Biochemist: The target is bacterial dihydrofolate reductase: MLYSFVVAVASNGVIGRDNAVPWKIPEDMAFFKRVTMGKPMVMGRRTWDSIGHPLPGRTSIVVTTQREWPAPDGVLVAHSLKEARFFSELAGTVHGVDETSIIGGAEIFREALPFTNRIYFTEVHADIEGDVLFPAFDRSEWVESFREDCKASGDNPHDYSFVILERATALAE

The starting minibinder is: MSDEDEDEFMERIKRAAKELLKKKGVKDPKSREKLLHMFVEIARKFLNGDDDAPEYLKKFRKLQ

In silico complex, binder last:
Amino acid sequence: MLYSFVVAVASNGVIGRDNAVPWKIPEDMAFFKRVTMGKPMVMGRRTWDSIGHPLPGRTSIVVTTQREWPAPDGVLVAHSLKEARFFSELAGTVHGVDETSIIGGAEIFREALPFTNRIYFTEVHADIEGDVLFPAFDRSEWVESFREDCKASGDNPHDYSFVILERATALAE
Amino acid sequence: MSDEDEDEFMERIKRAAKELLKKKGVKDPKSREKLLHMFVEIARKFLNGDDDAPEYLKKFRKLQ
């Protein structure tokens, strides 16, 4: 199973504030949908609460330590990333897919980084106030395989870039 | 993992497999039951520390 992150990160490293994404970029929402469609999605319980509903065409795998968390129909509950990886293999087998999207939050990204080989990294070109940061990682271990630079438009005041990072050791194989 | 944790994991696996097969539209009851049984047995291997358990799922997926 290929594990990939899907995340938008401000210039100052912020990915969230008060359990929400602190910007609205419709083009990034469309990119997220395109990248995640048909794939298992691994997320923490707070990220699930922020989305609030199952996303069509995708299988949600929610990681929580709450043993009695009342999972909605069609949501898979994992109590660890080890379990979430097994559920990803199960869902991938049923749907015929070999990639799983990891969509946050910060704790899930940090724990999953050692086994993740691709990041769909949207750069939001602004310093944004927030209390949730993307985890530190060694950028030299990653190769930029794609970049598209985009201008602010509509009600979005921020320039942004779609970037794909690939772990260098995975490319050498 | 305690015996109660293992039983709870197996129940979550059974529920997950049934929901995934229902959403995929596997309508033949015999095929659905065979797939469910296979997933349950692979999950039991995973619980028992068989490091190859995820690879059985991956191999099955590649034959699709």

Structural biologist: All structures and binding changes here are computed predictions, not measurements.

Biochemist: Do p.Glu8Asp, p.Arg12Met, p.Ala16Ile and p.Arg61Phe together weaken the interaction?

Structural biologist: Yes, the predicted interaction is far weaker, with no reliable placement of the binder. In its first helix, Glu8 grazed the target, Ala16 touched target Leu76 and Phe87, and Arg12 paired with target Glu83. In its third, Arg61 paired with target Glu89 and Asp98. Losing those salt bridges may matter, but the mutations can't be separated.

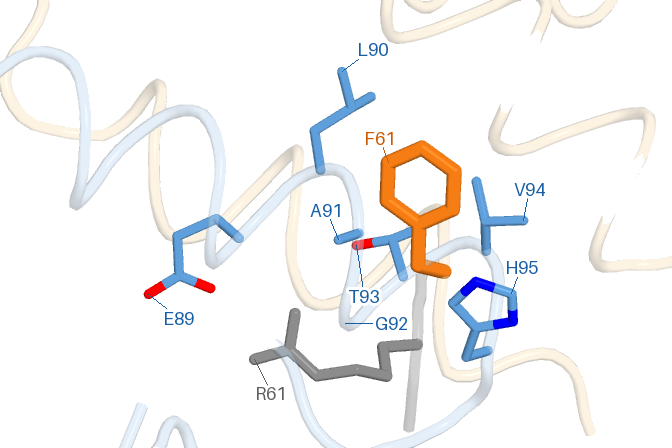
Binder p.Arg61Phe overlaid on the earlier pose near target Glu89 and Thr93, with the old side chain gray, the new orange and target residues blue. These views use one predicted model apiece and draw its polar contacts as dashes; the text goes by what most predictions agree on, which may be fewer bonds.

Biochemist: Would p.Arg12Ala, p.Phe39Ile, p.Pro54Tyr and p.Arg61Met strengthen the grip?

Structural biologist: No, the predicted grip is much weaker, again without a dependable pose. Both arginines go, along with second-helix Phe39, which lay against target Leu90, Thr93 and Val94, and third-helix Pro54, beside target Glu89. No single culprit is identifiable, and we keep the starting design.

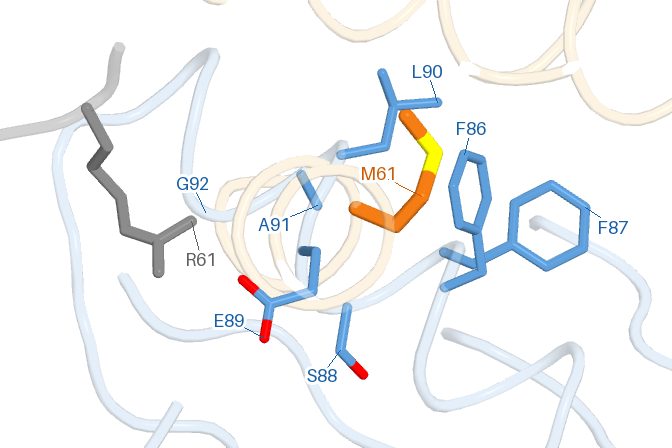
Binder p.Arg61Met overlaid on the earlier pose near target Glu89 and Gly92.

Biochemist: What happens to binding with p.Glu19Tyr?

Structural biologist: Predicted binding increases greatly. In the first helix, glutamate only brushed the target's Gly74 loop, whereas tyrosine rests against it. Glycine leaves backbone exposed, which plausibly suits a flat ring. This becomes the working design.

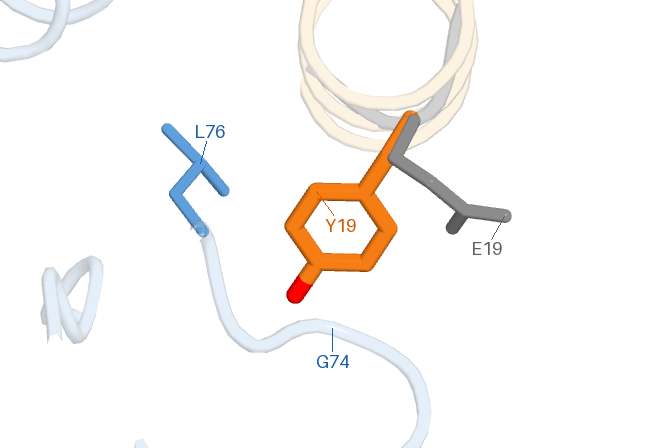
Binder p.Glu19Tyr beside target Gly74 and Leu76.

Biochemist: Predict the consequence of p.Asp5Glu for target engagement.

Structural biologist: Probably no change. Near the binder's N-terminus, aspartate forms a salt bridge with target Arg67, which the longer glutamate merely skims. Binder Arg12 also ends up near that like charge. The bridge seems dispensable, though Asp5 stays.

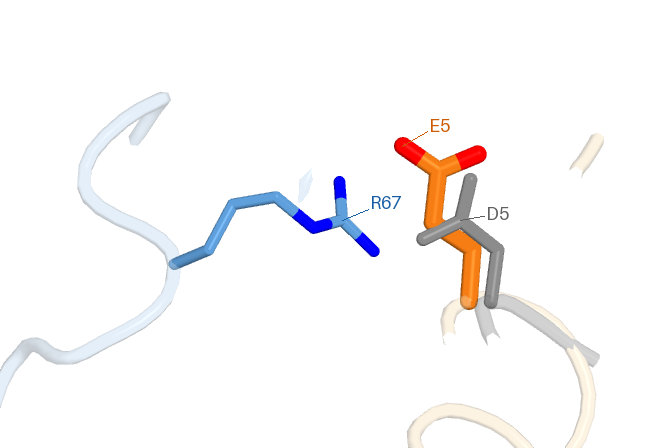
Binder p.Asp5Glu beside target Arg67.

Biochemist: Would p.Lys58Arg make the binder better?

Structural biologist: Probably, yes. This third-helix lysine hardly reached the target, but arginine lies against target Glu89 and forms a salt bridge, perhaps helped by its broad charged group. Binder Arg12 also gains a hydrogen bond to target His79, while Leu57 leaves target Leu90. The mutation is carried forward.

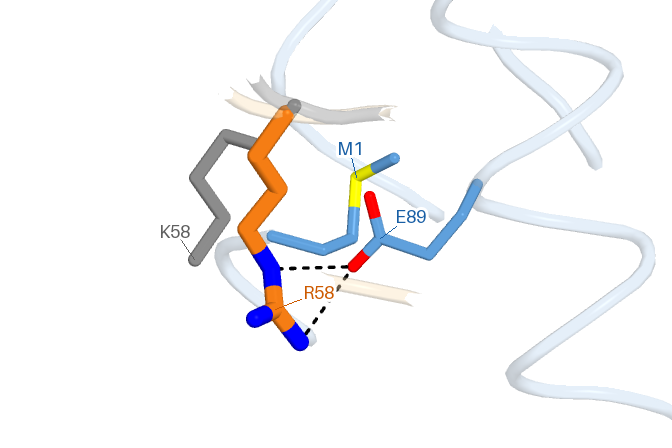
Binder p.Lys58Arg near target Met1 and Glu89.

Biochemist: Does p.Arg61Gln weaken the interaction?

Structural biologist: Yes, it is predicted to. Glutamine touches target Thr93 and hydrogen-bonds to the Gly92 backbone, but loses the salt bridges to Glu89 and Asp98. A shorter, neutral side chain apparently can't serve this acidic patch, so Arg61 stays.

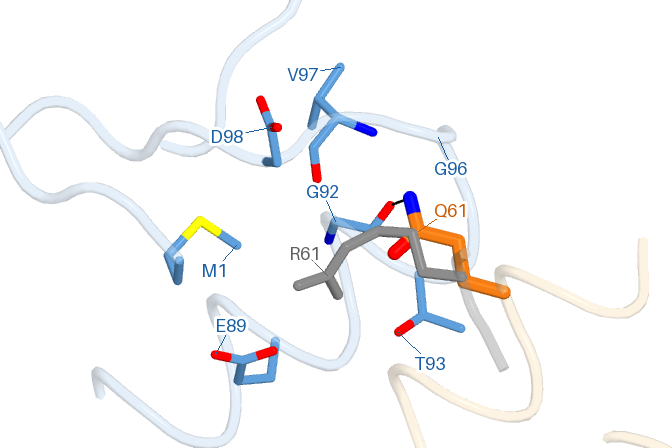
Binder p.Arg61Gln near target Glu89, Gly92, Thr93 and Asp98.

Biochemist: Would p.Ile13Val strengthen the grip?

Structural biologist: No, predicted binding stays roughly where it was. Either residue in this first-helix position meets target Phe86 and Phe87. Binder Phe9 gains contact with those rings, possibly compensating for the lost methyl group. We keep isoleucine.

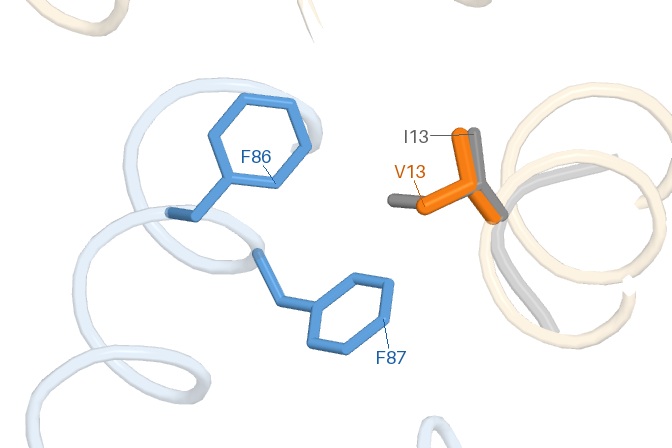
Binder p.Ile13Val beside target Phe86 and Phe87.

Biochemist: Suppose we introduce p.Leu21Met, p.Lys23Gln, p.Pro54Phe and p.Phe60Leu. What happens?

Structural biologist: Predicted binding increases. Pro54 touched only target Glu89, while phenylalanine also reaches Lys82, Arg85 and Phe86 along the target helix. In the binder's first helix, Gln23 hydrogen-bonds to target Thr59 and touches His95, where lysine had no lasting contact, and Met21 largely withdraws from target Val94. Leu60 keeps the third helix's contact with target Thr93. The added contacts may explain the gain, but credit belongs to the set, and all four enter the working design.

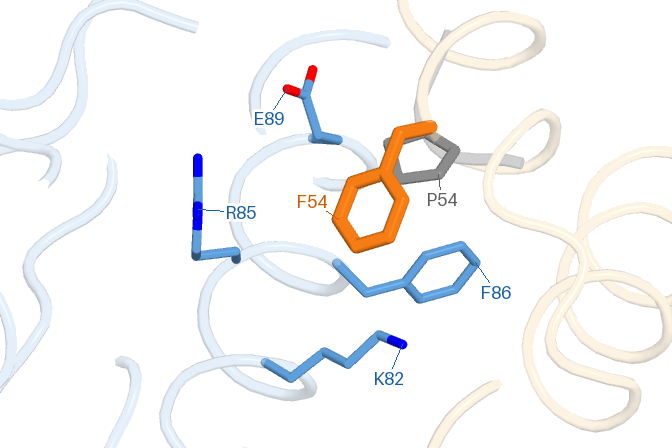
Binder p.Pro54Phe near target Lys82, Arg85, Phe86 and Glu89.

Biochemist: Predict the consequence of p.Asp5Glu in this background.

Structural biologist: Probably no change in engagement. Here aspartate only grazes target Arg67 and glutamate makes the salt bridge, while binder Gln64 loses its hydrogen bond to the target's Thr93 backbone. That peripheral bridge again seems to matter little, and Asp5 remains.

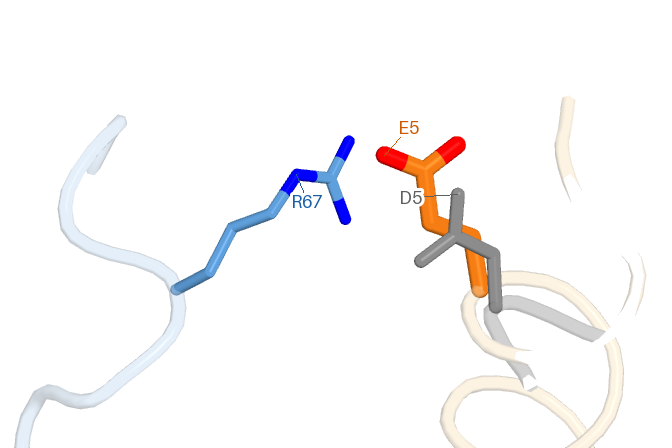
Binder p.Asp5Glu with target Arg67.

Biochemist: Would p.Arg12Tyr, p.Leu20Asn, p.Met21Ser and p.Phe46Gln make the binder better?

Structural biologist: Probably not; it looks far worse, and the pose changes. Arg12 held target Val77, His79 and Glu83; first-helix Leu20 nestled among target Thr59, Leu90, Ala91 and Val94; second-helix Phe46 covered target Lys82, Glu83 and Phe86. None of their replacements keeps a stable contact, although Ser21 meets target Val94. Losing charge and hydrophobic surface together may be too much, and the variant is dropped.

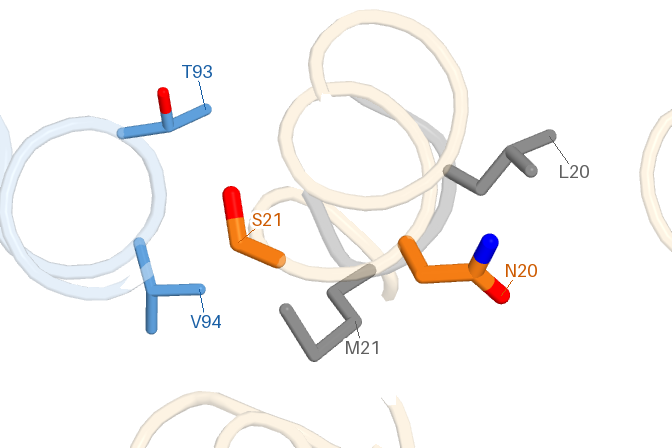
Binder p.Leu20Asn and p.Met21Ser near target Thr93 and Val94, with the old binder overlaid on the new pose.

Biochemist: Do p.Ile13Trp, p.Tyr19Ser, p.Leu20Asn and p.Leu57Phe weaken the interaction?

Structural biologist: No, the predicted interaction is essentially unaffected. Ser19 nearly loses target Gly74, but Trp13 extends to target Leu90. Asn20 keeps much of leucine's packing and hydrogen-bonds to target Thr59 and His95. In the third helix, Phe57 retains leucine's packing with target Phe86, Glu89 and Leu90, but loses its backbone hydrogen bond to Thr93. Gains may offset losses, and the working design stands.

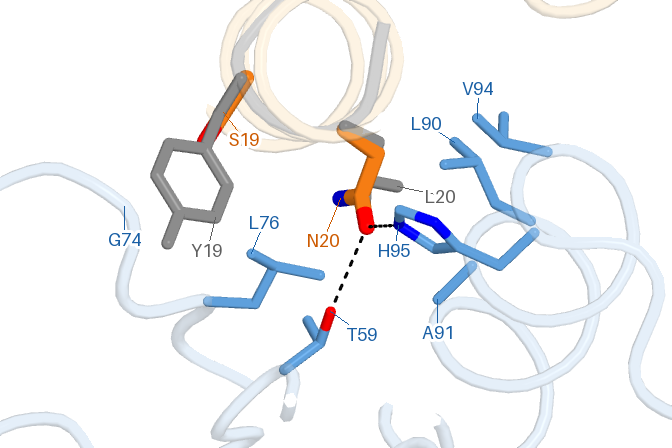
Binder p.Leu20Asn and p.Tyr19Ser near target Thr59, Gly74, Val94 and His95.

Biochemist: Would p.Phe9Tyr strengthen the grip?

Structural biologist: No, it sharply weakens the predicted grip. This first-helix ring keeps target Glu83 but loses Phe86. The hydroxyl may be awkward to accommodate there, though so small a contact change doesn't fully explain the drop. Phe9 stays.

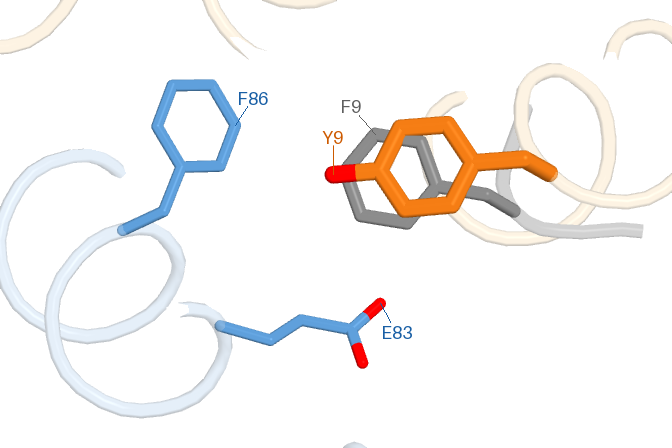
Binder p.Phe9Tyr beside target Glu83 and Phe86.

Biochemist: What happens to binding with p.Phe39Tyr?

Structural biologist: Predicted binding stays put. The second-helix ring holds on to target Leu90 and Val94 and gives up Thr93, which binder Leu57 now lies against. There seems to be room for a hydroxyl but no benefit, so we keep Phe39.

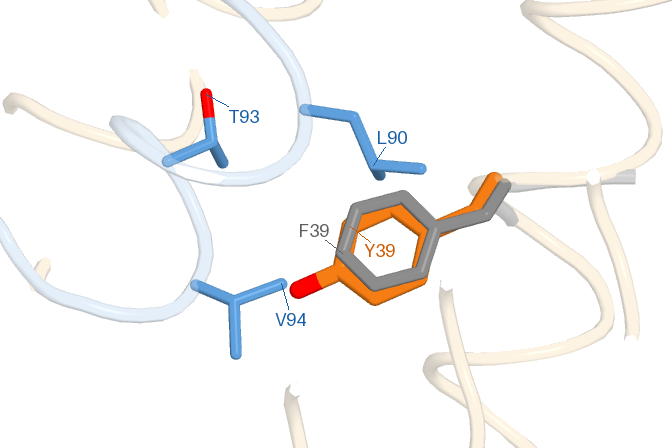
Binder p.Phe39Tyr near target Leu90, Thr93 and Val94.

Biochemist: Predict the consequence of p.Leu57Tyr.

Structural biologist: Probably much weaker engagement. Tyrosine still meets target Phe86, Glu89 and Leu90, but the backbone hydrogen bond to Thr93 goes. Binder Arg61 also loses target Gly96, and Gln64 its hydrogen bond. Phenylalanine made similar contacts without an overall penalty, so the hydroxyl is a suspect, although that variant carried other mutations. Leu57 stays.

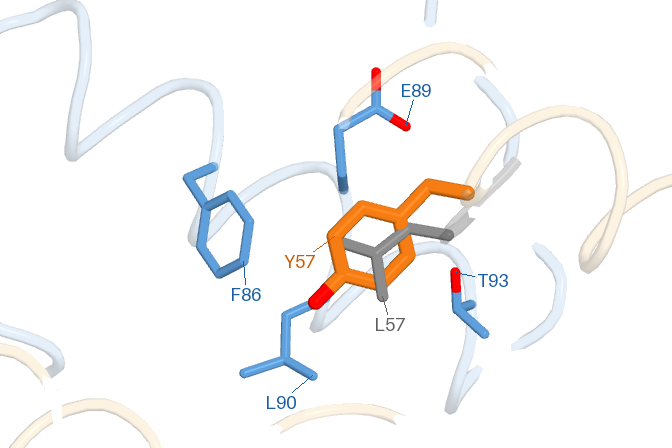
Binder p.Leu57Tyr near target Phe86, Glu89, Leu90 and Thr93.

Biochemist: Would p.Arg61Val make the binder better?

Structural biologist: Probably not; it looks far worse. Valine touches only target Thr93, giving up Gly92, Gly96 and the salt bridges to Glu89 and Asp98. As with glutamine, the loss suggests that reach and positive charge matter here. Arginine stays.

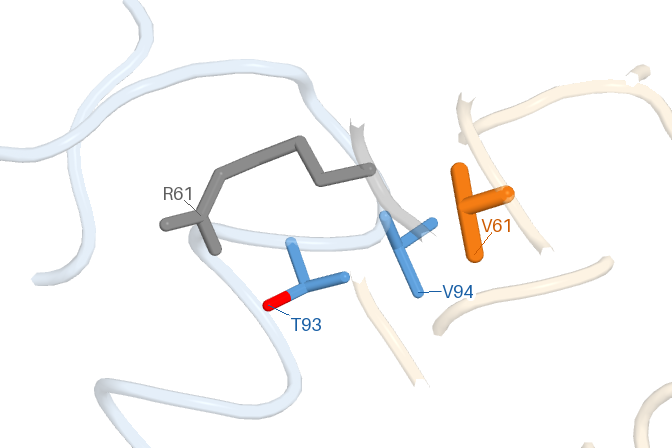
Binder p.Arg61Val near target Thr93 and Val94, with the old binder overlaid on the new pose.

Biochemist: Does p.Arg12Glu weaken the interaction?

Structural biologist: Yes, the predicted weakening is large, and the binder sits differently. Arginine hydrogen-bonded to the target's Val77 backbone, lay against His79 and paired with Glu83. Glutamate holds none of them and would probably repel Glu83, so we retain Arg12.

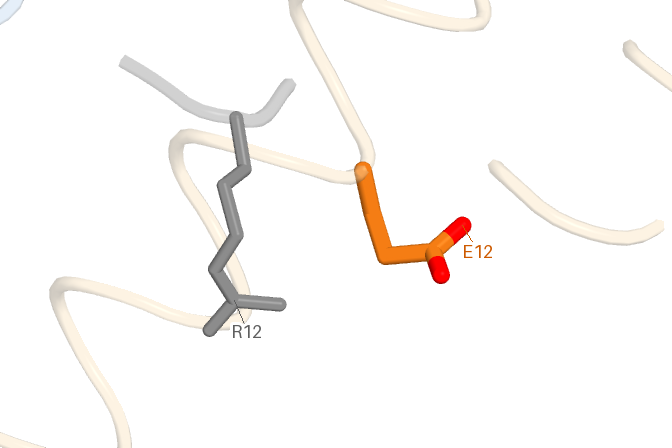
Binder p.Arg12Glu, with the old binder overlaid on the new pose and no target residue near enough to draw.

Biochemist: Would p.Lys24Ala strengthen the grip?

Structural biologist: No, predicted binding is about the same. Late in the first helix, lysine leans on target Val94 and His95, which alanine scarcely reaches. Those contacts appear to contribute little, and Lys24 remains.

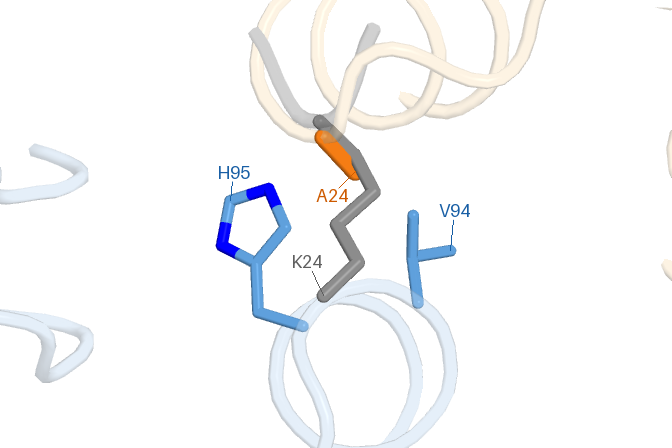
Binder p.Lys24Ala beside target Val94 and His95.

Biochemist: Which design comes out best overall?

Structural biologist: The one carrying p.Glu19Tyr, p.Leu21Met, p.Lys23Gln, p.Pro54Phe, p.Lys58Arg and p.Phe60Leu. Its interface is confidently modelled, and it is predicted to bind far better than the start.

Its sequence is: MSDEDEDEFMERIKRAAKYLMKQKGVKDPKSREKLLHMFVEIARKFLNGDDDAFEYLRKLRKLQ

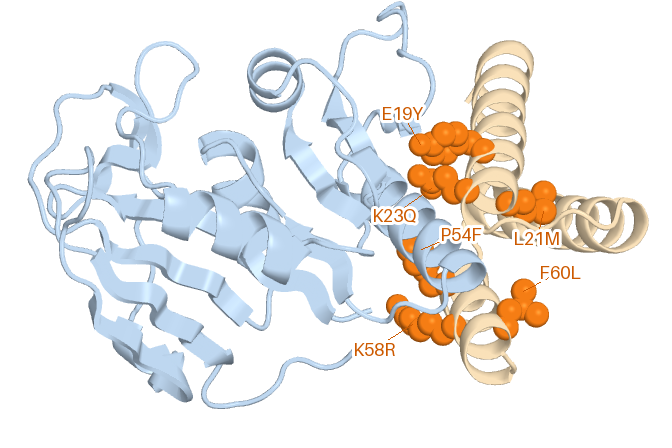
The final complex, with the target pale blue, the binder pale orange and side chains that differ from the start as orange spheres.

Biochemist: What does this target want from a binder?

Structural biologist: The predictions favor a largely hydrophobic face over target Phe86, Phe87, Leu90 and Val94, supplied by binder Phe9, Ile13, Leu20, Phe39, Phe46 and Leu57. Around it they favor arginines: binder Arg12 for target Glu83, Arg58 for Glu89, and Arg61 for Glu89 and Asp98. Binder Tyr19 suits the target's Gly74 loop, while Phe54 and Gln23 have support only as part of a group.

Binder positions 5, 13, 24 and 39 tolerate the substitutions tried. The predictions argue against tyrosine at 9 or 57, a negative charge at 12, and shorter, neutral side chains at 61.